User: The target is signal peptidase I from Bacillaceae.

Target sequence: MRFDIDTVSLLQKSIQKDGWLDLPSQGYSMYPTIQNGDICRFVPCNGNQLKKGDVILFWTESGQLVAHRYYYSKANEDGKLQYFCKGDTNTSYDQPIGNENILGTLKYIDKGNHKVFPNQLRIHLWGWLIMNQPILTDFLRRYLNRRSVLL

Starting minibinder: MKELVEIFLGYTRIAYAKIKGGDEKEVARNAEKLKKKARRLIKKLDDSEEGKELRYIAKELIKILDKLVAVSPEEAKAVFEEGKELMAPFMSFN

A model of the two together, with the target as the first chain:
């Protein structure tokens, strides 16, 4: 839930040492690609290796672990690269992050009985559509709101 | 919290080794090492509400580790899901 800096450091060391980090998803920000309870495998990456549409795992200054879709980077006034990410069901970008906040990039999603890979054509196409068609985000938000009421 | 994260990461490694049909003696040995770490955590936690909650989680994870060692590799996926469900409030991302 909330991780202090020593715990984030542990996760950073673990993914660097093992070459992977598996974490369960909680919530709906990347629905339907990542659903609540899916186990996601992340692998190490640098910000300069990111491609638009990649799903990245990062930590926030409030101590949250987040996996959202990377859109673009932009240098701030000091020349430091800032990375802009958004959940597929969110209407606004996250607070921009630095390279030091990036833990890894999504390699695959373990659905229990099968694995889903981001480079599969339909998964890649969904990512492109959700990034470029805000109406899809609005539809998903309405759908999820109805399910939350029924659940 | 750091210690519980270490225990979860170790649990995940042991579960994958079991599911892949790895050396059962090595799985059992690694599970015993992890249980020792969990027992040390239980002793270190204070009696705050957070400390009581983390102690409960650590105790339940010890039970799940014993179950994970005892079952077949085919059954181990279900036991792994039990441990993931237990830990999800503390080890998940949004």
């Amino acid at each position: 839930m909330r991780f202090d800096i020593d715990t984030v450091s542990l996760l950073q060391k673990s993914i660097q040492k093992d070459g992977w980090l598996d974490l369960p998803s909680q919530g709906y920000s990347m629905y339907p690609t990542i659903q609540n309870g899916d186990i996601c495998r992340f692998v190490p990456c640098n910000g300069n290796q990111l491609k638009k549409g990649d799903v990245i795992l990062f930590w926030t200054e409030s101590g949250q672990l987040v996996a959202h879709r990377y859109y673009y980077s932009k240098a701030n006034e000091d020349g430091k690269l800032q990375y802009f990410c958004k959940g597929d069901t969110n209407t606004s970008y996250d607070q921009p992050i630095g390279n030091e906040n990036i833990l890894g990039t999504l390699k695959y999603i373990d659905k229990g009985n099968h694995k889903v890979f981001p480079n599969q054509l339909r998964i890649h196409l969904w990512g492109w559509l959700i990034m470029n068609q805000p109406i899809l985000t609005d539809f998903l938000r309405r759908y999820l709101n109805r399910r939350s009421v029924l659940l | 919290m750091k210690e519980l994260v270490e225990i979860f990461l170790g649990y995940t490694r042991i579960a994958y080794a079991k599911i892949k049909g790895g050396d059962e003696k090595e799985v059992a040995r690694n599970a015993e090492k992890l249980k020792k770490k969990a027992r040390r955590l239980i002793k270190k936690l204070d009696d705050s509400e957070e400390g009581k909650e983390l102690r409960y989680i650590a105790k339940e994870l010890i039970k799940i580790l014993d179950k994970l060692v005892a079952v077949s590799p085919e059954e181990a996926k279900a036991v792994f899901e039990e441990g993931k469900e237990l830990m999800a409030p503390f080890m998940s991302f949004n």

Reply: Every structure and binding outcome discussed here is a computational prediction, not a measurement.

User: The first step swaps binder Asn94 to Val. What happens?

Reply: Asn94 ends the binder's tail, making backbone hydrogen bonds with target Leu65 and Ala67. The predicted effect is neutral, so the start remains the working design. Valine keeps those bonds and adds contact with target Gln64. The side chain probably matters little because the backbone does the work.

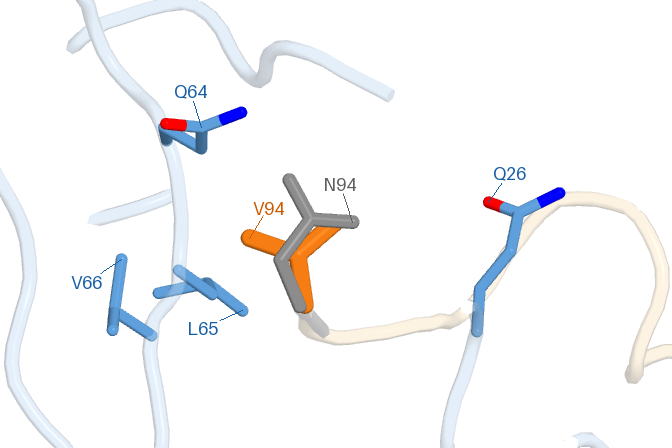
Asn94 to Val, with the old side chain gray, the new one orange, and target Gln26, Gln64, Leu65 and Val66 blue. These views use one predicted model apiece and draw its polar contacts as dashes; a bond that most other predictions lack is treated as absent in the text.

User: What about Lys84 to Leu together with Phe90 to Gly?

Reply: Both sit in the binder's fourth helix, where Lys84 rests on target Ile39 and Phe90 grazes target Met1 and Phe3. The pair is expected to hurt badly, and no reliable bound arrangement emerges. Glycine may destabilize the helix, but the swaps' effects cannot be separated.

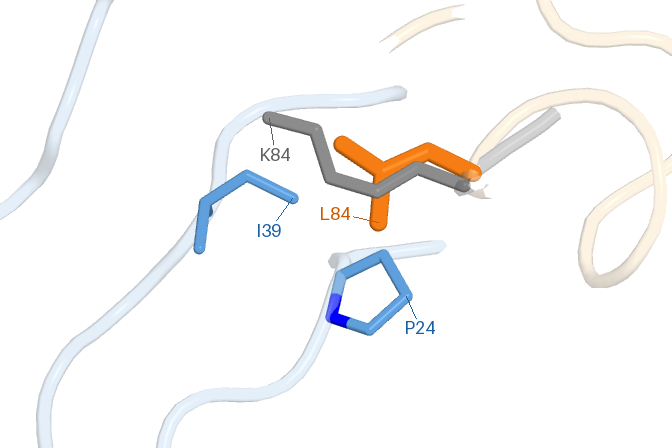
Lys84 to Leu, overlaid on the earlier pose beside target Pro24 and Ile39.

User: And Phe93 to Glu?

Reply: Phe93, in the tail, nestles among target Leu23, Pro24, Ser25, Cys40, Phe42, Leu57, Leu65 and Ala67, and its backbone bonds to Pro24 and Gln26. The predicted effect is strongly negative. The binder cannot be placed with confidence, probably because burying a charge in this greasy pocket is costly.

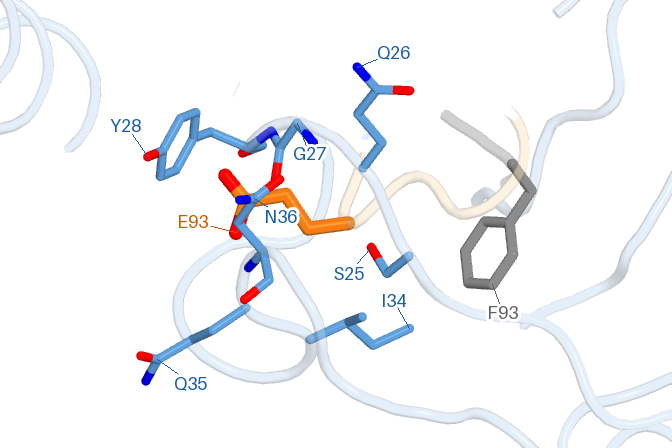
Phe93 to Glu, overlaid on the earlier pose near target Ser25, Gln26 and Ile34.

User: Suppose Glu6 to Val accompanies Phe93 to Glu.

Reply: Glu6, in the first helix, lies against target Leu10, while Phe93 fills the pocket. This too is expected to hurt greatly, leaving no dependable pose. Valine evidently cannot offset a swap that is so damaging alone.

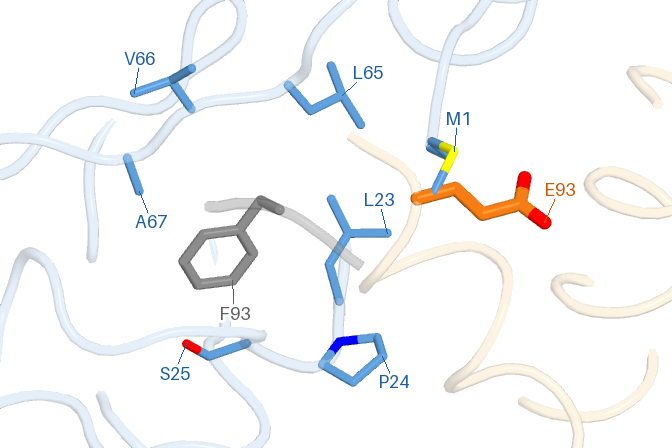
Phe93 to Glu in the double variant, overlaid on the earlier pose near target Leu23, Pro24 and Leu65.

User: What does Val5 to Lys do?

Reply: Val5, on the first helix, sits against target Phe3, Thr7, Leu10 and Leu11. The predicted effect is negative, and the binder's placement becomes uncertain. A long, charged side chain likely suits this mostly hydrophobic patch poorly.

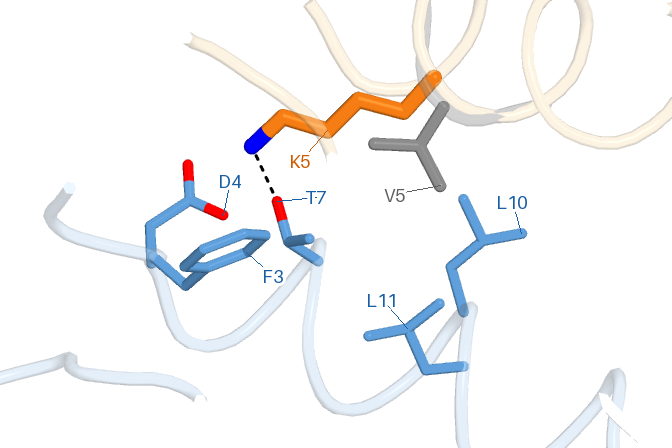
Val5 to Lys beside target Phe3, Thr7, Leu10 and Leu11.

User: How about Phe93 to Arg?

Reply: This removes the ring from the pocket around target Leu23, Phe42 and Leu65. It is expected to hurt severely, again with no trustworthy pose. The pocket appears to reject charge of either sign.

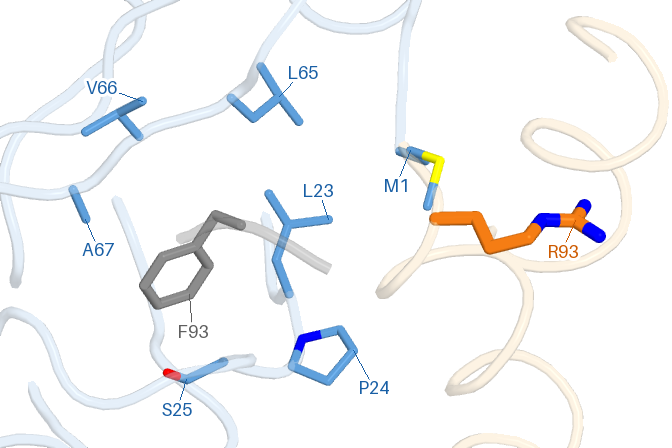
Phe93 to Arg, overlaid on the earlier pose near target Leu23, Leu65 and Ala67.

User: What happens with Glu81 to Arg?

Reply: Glu81, in the fourth helix, has no consistent contact with the target. The predicted effect is strongly positive, and this becomes the working design. Arg81 lies against target Ile39. Elsewhere, binder Met1, Phe8 and Thr12 gain contacts with target Phe3, Leu23 and Trp20, respectively. Target Asp110 is nearby, so removing a repelling negative charge may matter more than adding arginine.

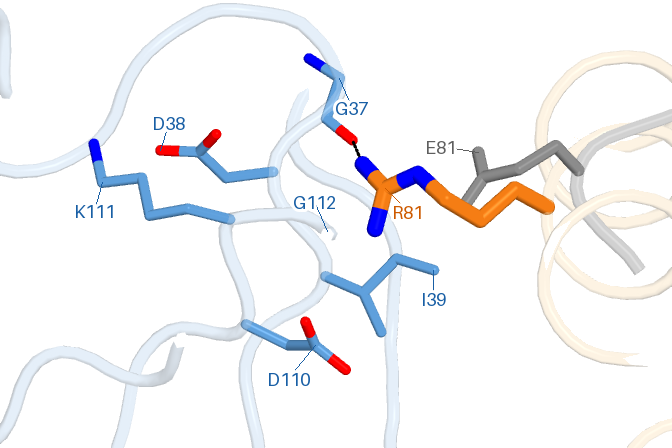
Glu81 to Arg near target Gly37, Ile39 and Asp110.

User: And binder Met1 to Val?

Reply: At the binder's tip, Met1 now touches target Phe3. The swap is expected to hurt. Valine reaches target Met1 and Phe3, but binder Val5, Phe8 and Leu9 lose their respective contacts with target Leu11, Leu23 and Ser14. The shorter, branched residue may shift how the first helix sits.

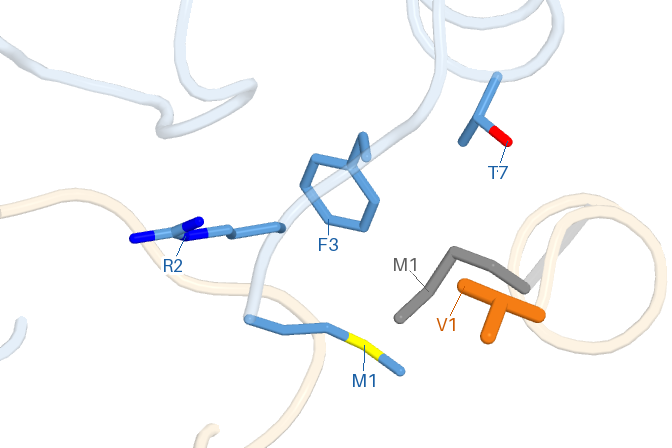
Binder Met1 to Val beside target Met1, Phe3 and Thr7.

User: What about Lys2 to Asn?

Reply: Lys2, early in the first helix, only brushes target Thr7 and Leu10. Here the predicted effect is negative. Asparagine skims those residues and Asp6. Binder Met1 loses target Phe3, and binder Val5 loses Phe3 and Leu11, while binder Arg13 gains contact with target Asp18 and Lys84 forms a salt bridge to target Asp22. These mixed changes do not clearly explain the result.

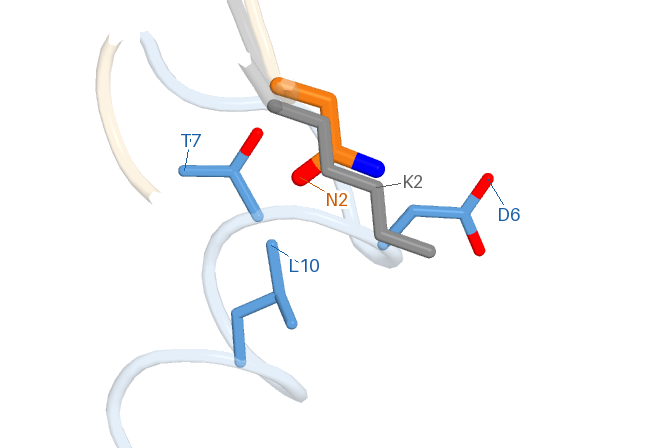
Lys2 to Asn near target Asp6, Thr7 and Leu10.

User: How does Tyr16 to Asp fare alongside Phe90 to Lys?

Reply: Tyr16, in the first helix, leans on target Trp20 and Asp22 and hydrogen bonds to the latter. Phe90 grazes target Phe3. Together the swaps are expected to help, and both join Arg81 in the working design.

Asp16 still touches Trp20, and Lys90 lightly meets target Met1 and Phe3. The first helix gains contacts with target Asp6 and Asp18 but loses some with Phe3 and Leu11, and its Arg13 nears the like-charged target Lys17. Aspartate might suit nearby target Arg41, though neither swap can be credited alone.

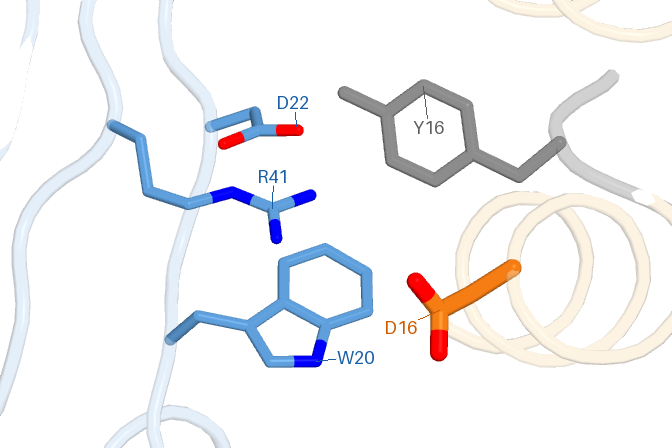
Tyr16 to Asp beside target Trp20, Asp22 and Arg41.

User: What if Arg81 to Glu comes with Pro89 to Asp?

Reply: Arg81 now contacts target Ile39 and Gly112, and it forms a salt bridge with target Asp110 and a hydrogen bond to its backbone. Pro89, late in the fourth helix, skims target Met1 and Gln26. The predicted effect is strongly negative. Asp89 gains a hydrogen bond to Gln26, but Glu81 puts a negative charge beside Asp110, and binder Phe80 loses target Trp20. Repulsion fits the earlier single swap at position 81, although Asp89 may contribute.

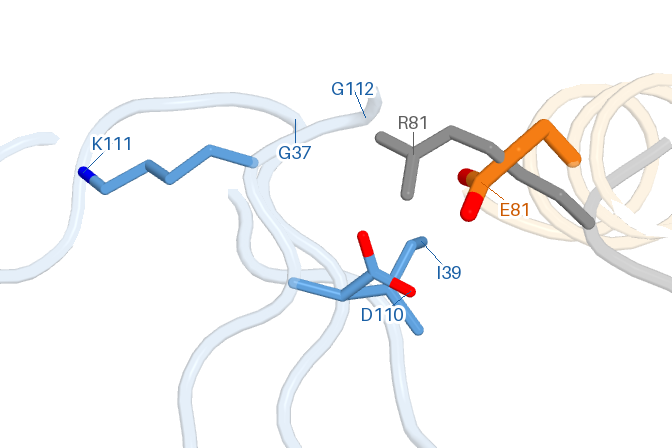
Arg81 to Glu near target Ile39, Asp110 and Gly112.

User: And binder Met1 to Tyr?

Reply: In the working design, Met1 makes only glancing contact with target Phe3. Tyrosine is expected to hurt a great deal. It settles against target Thr7, and binder Arg81 gains a hydrogen bond to the backbone of target Gly37. These contacts leave the large drop unexplained.

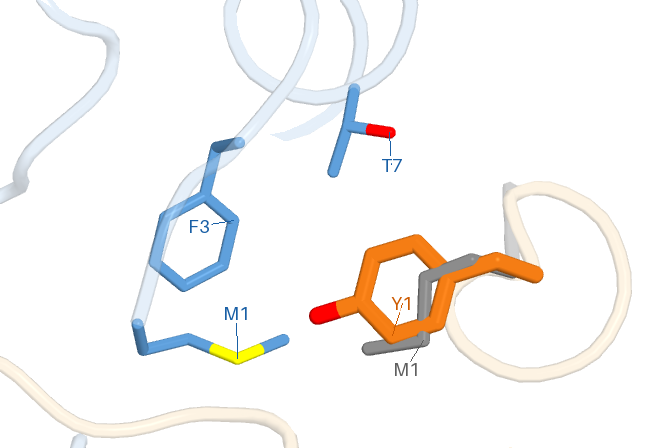
Binder Met1 to Tyr beside target Met1, Phe3 and Thr7.

User: What about Asp16 to Asn with Phe93 to Asn?

Reply: Asp16 touches target Trp20, and Phe93 occupies the hydrophobic pocket. The pair's predicted effect is negative. Asn16 keeps its contact, while Asn93 trades the pocket packing for hydrogen bonds with target Ser25, Gln26, Tyr28, Ser29 and Ala67. Its neighbors shift too: binder Ser92 loses target Pro24 and Gln26, and Asn94 loses its bond to target Leu65. Polar bonds probably cannot replace the buried ring, though the swap at 16 may share the blame.

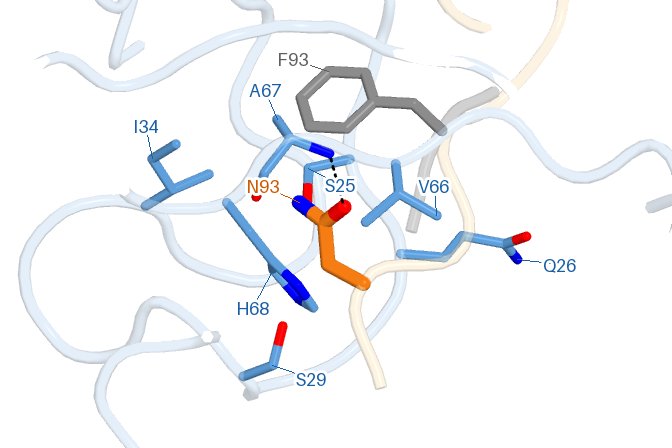
Phe93 to Asn, with the old binder overlaid on the new pose near target Ser25, Gln26, Ser29 and Ala67.

User: What does Lys84 to Met do?

Reply: Lys84 lies against target Asp22 and Ile39, forming a salt bridge with Asp22. The swap is expected to help greatly, and the working design takes it on. Methionine gives up the bridge but touches both residues and also target Leu23 and Pro24, which binder Phe8 now contacts too. A flexible, nonpolar chain seems to fit this surface better than a charged one. That casts suspicion on Gly90 in the earlier pair, although leucine's branched shape could also fit poorly at 84.

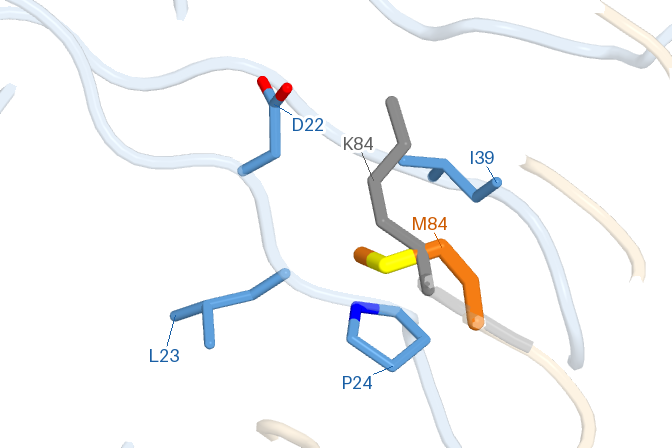
Lys84 to Met among target Asp22, Leu23, Pro24 and Ile39.

User: How about Asp16 to Trp?

Reply: Asp16 rests on target Trp20 and now forms a salt bridge with target Arg41. The predicted effect is neutral, so aspartate stays. Tryptophan keeps the Trp20 contact and hydrogen bonds to target Asp22, while binder Lys20 no longer sits close to the like-charged Arg41. Those changes may balance the lost bridge.

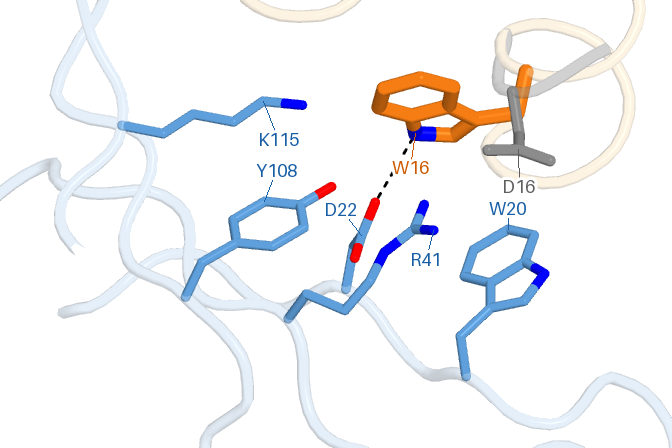
Asp16 to Trp near target Trp20, Asp22 and Arg41.

User: And Arg81 to Val?

Reply: Arg81 touches target Ile39, bonds to the backbones of target Gly37 and Asp110, and pairs with Asp110's charge. Little change is expected, and the working design keeps arginine. Valine hardly reaches Ile39, but binder Lys77 takes up a salt bridge with Asp110 and bonds to the backbone of target Gly112. Arginine thus seems dispensable, perhaps because Lys77 compensates or because avoiding an acid here matters most.

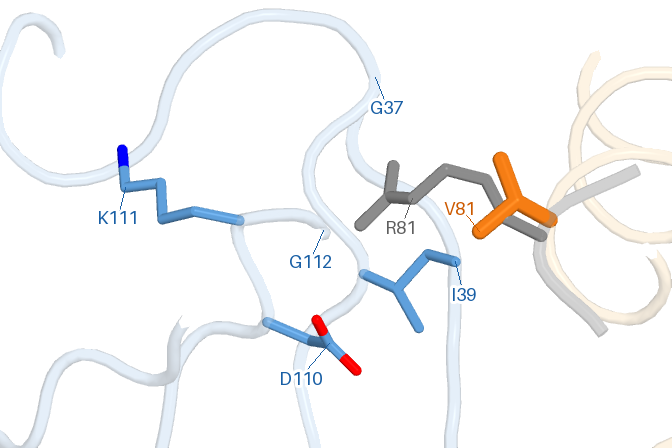
Arg81 to Val near target Gly37, Ile39, Asp110 and Gly112.

User: Which design comes out best overall?

Reply: The one carrying Tyr16 to Asp, Glu81 to Arg, Lys84 to Met and Phe90 to Lys. It is predicted to be far better than the start, with a confidently modelled interface.

Its sequence: MKELVEIFLGYTRIADAKIKGGDEKEVARNAEKLKKKARRLIKKLDDSEEGKELRYIAKELIKILDKLVAVSPEEAKAVFREGMELMAPKMSFN

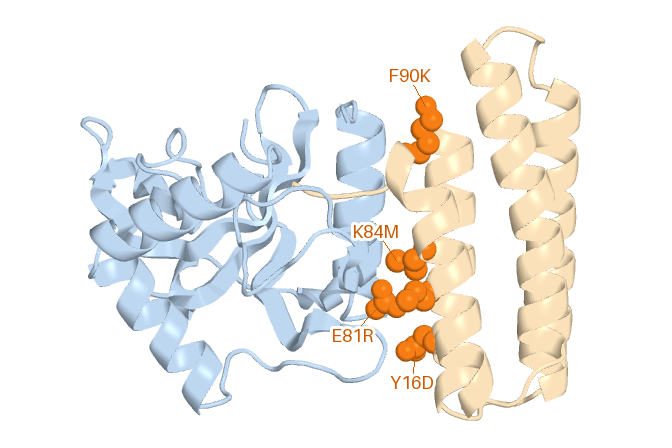
The whole final complex, with the target pale blue, the binder pale orange, and side chains that differ from the start as orange spheres.

User: So what does this target want from a binder?

Reply: The predictions favor phenylalanine at binder position 93, buried in the pocket around target Leu23, Phe42 and Leu65, with the tail held by backbone hydrogen bonds. Position 94 accepts asparagine or valine.

On the fourth helix, they favor a flexible hydrophobe such as methionine at 84, spanning target Leu23, Pro24 and Ile39. Position 81 does well with arginine, or with valine in the final design.

On the first helix, they favor a nonpolar residue such as valine at 5, facing target Phe3, Leu10 and Leu11, and keeping binder Met1 and Lys2 despite their light contacts. Position 16 can meet target Trp20 with either aspartate or tryptophan.

The main things they argue against are a charged or probably even a polar residue at 93, lysine at 5, and an acid at 81 beside target Asp110.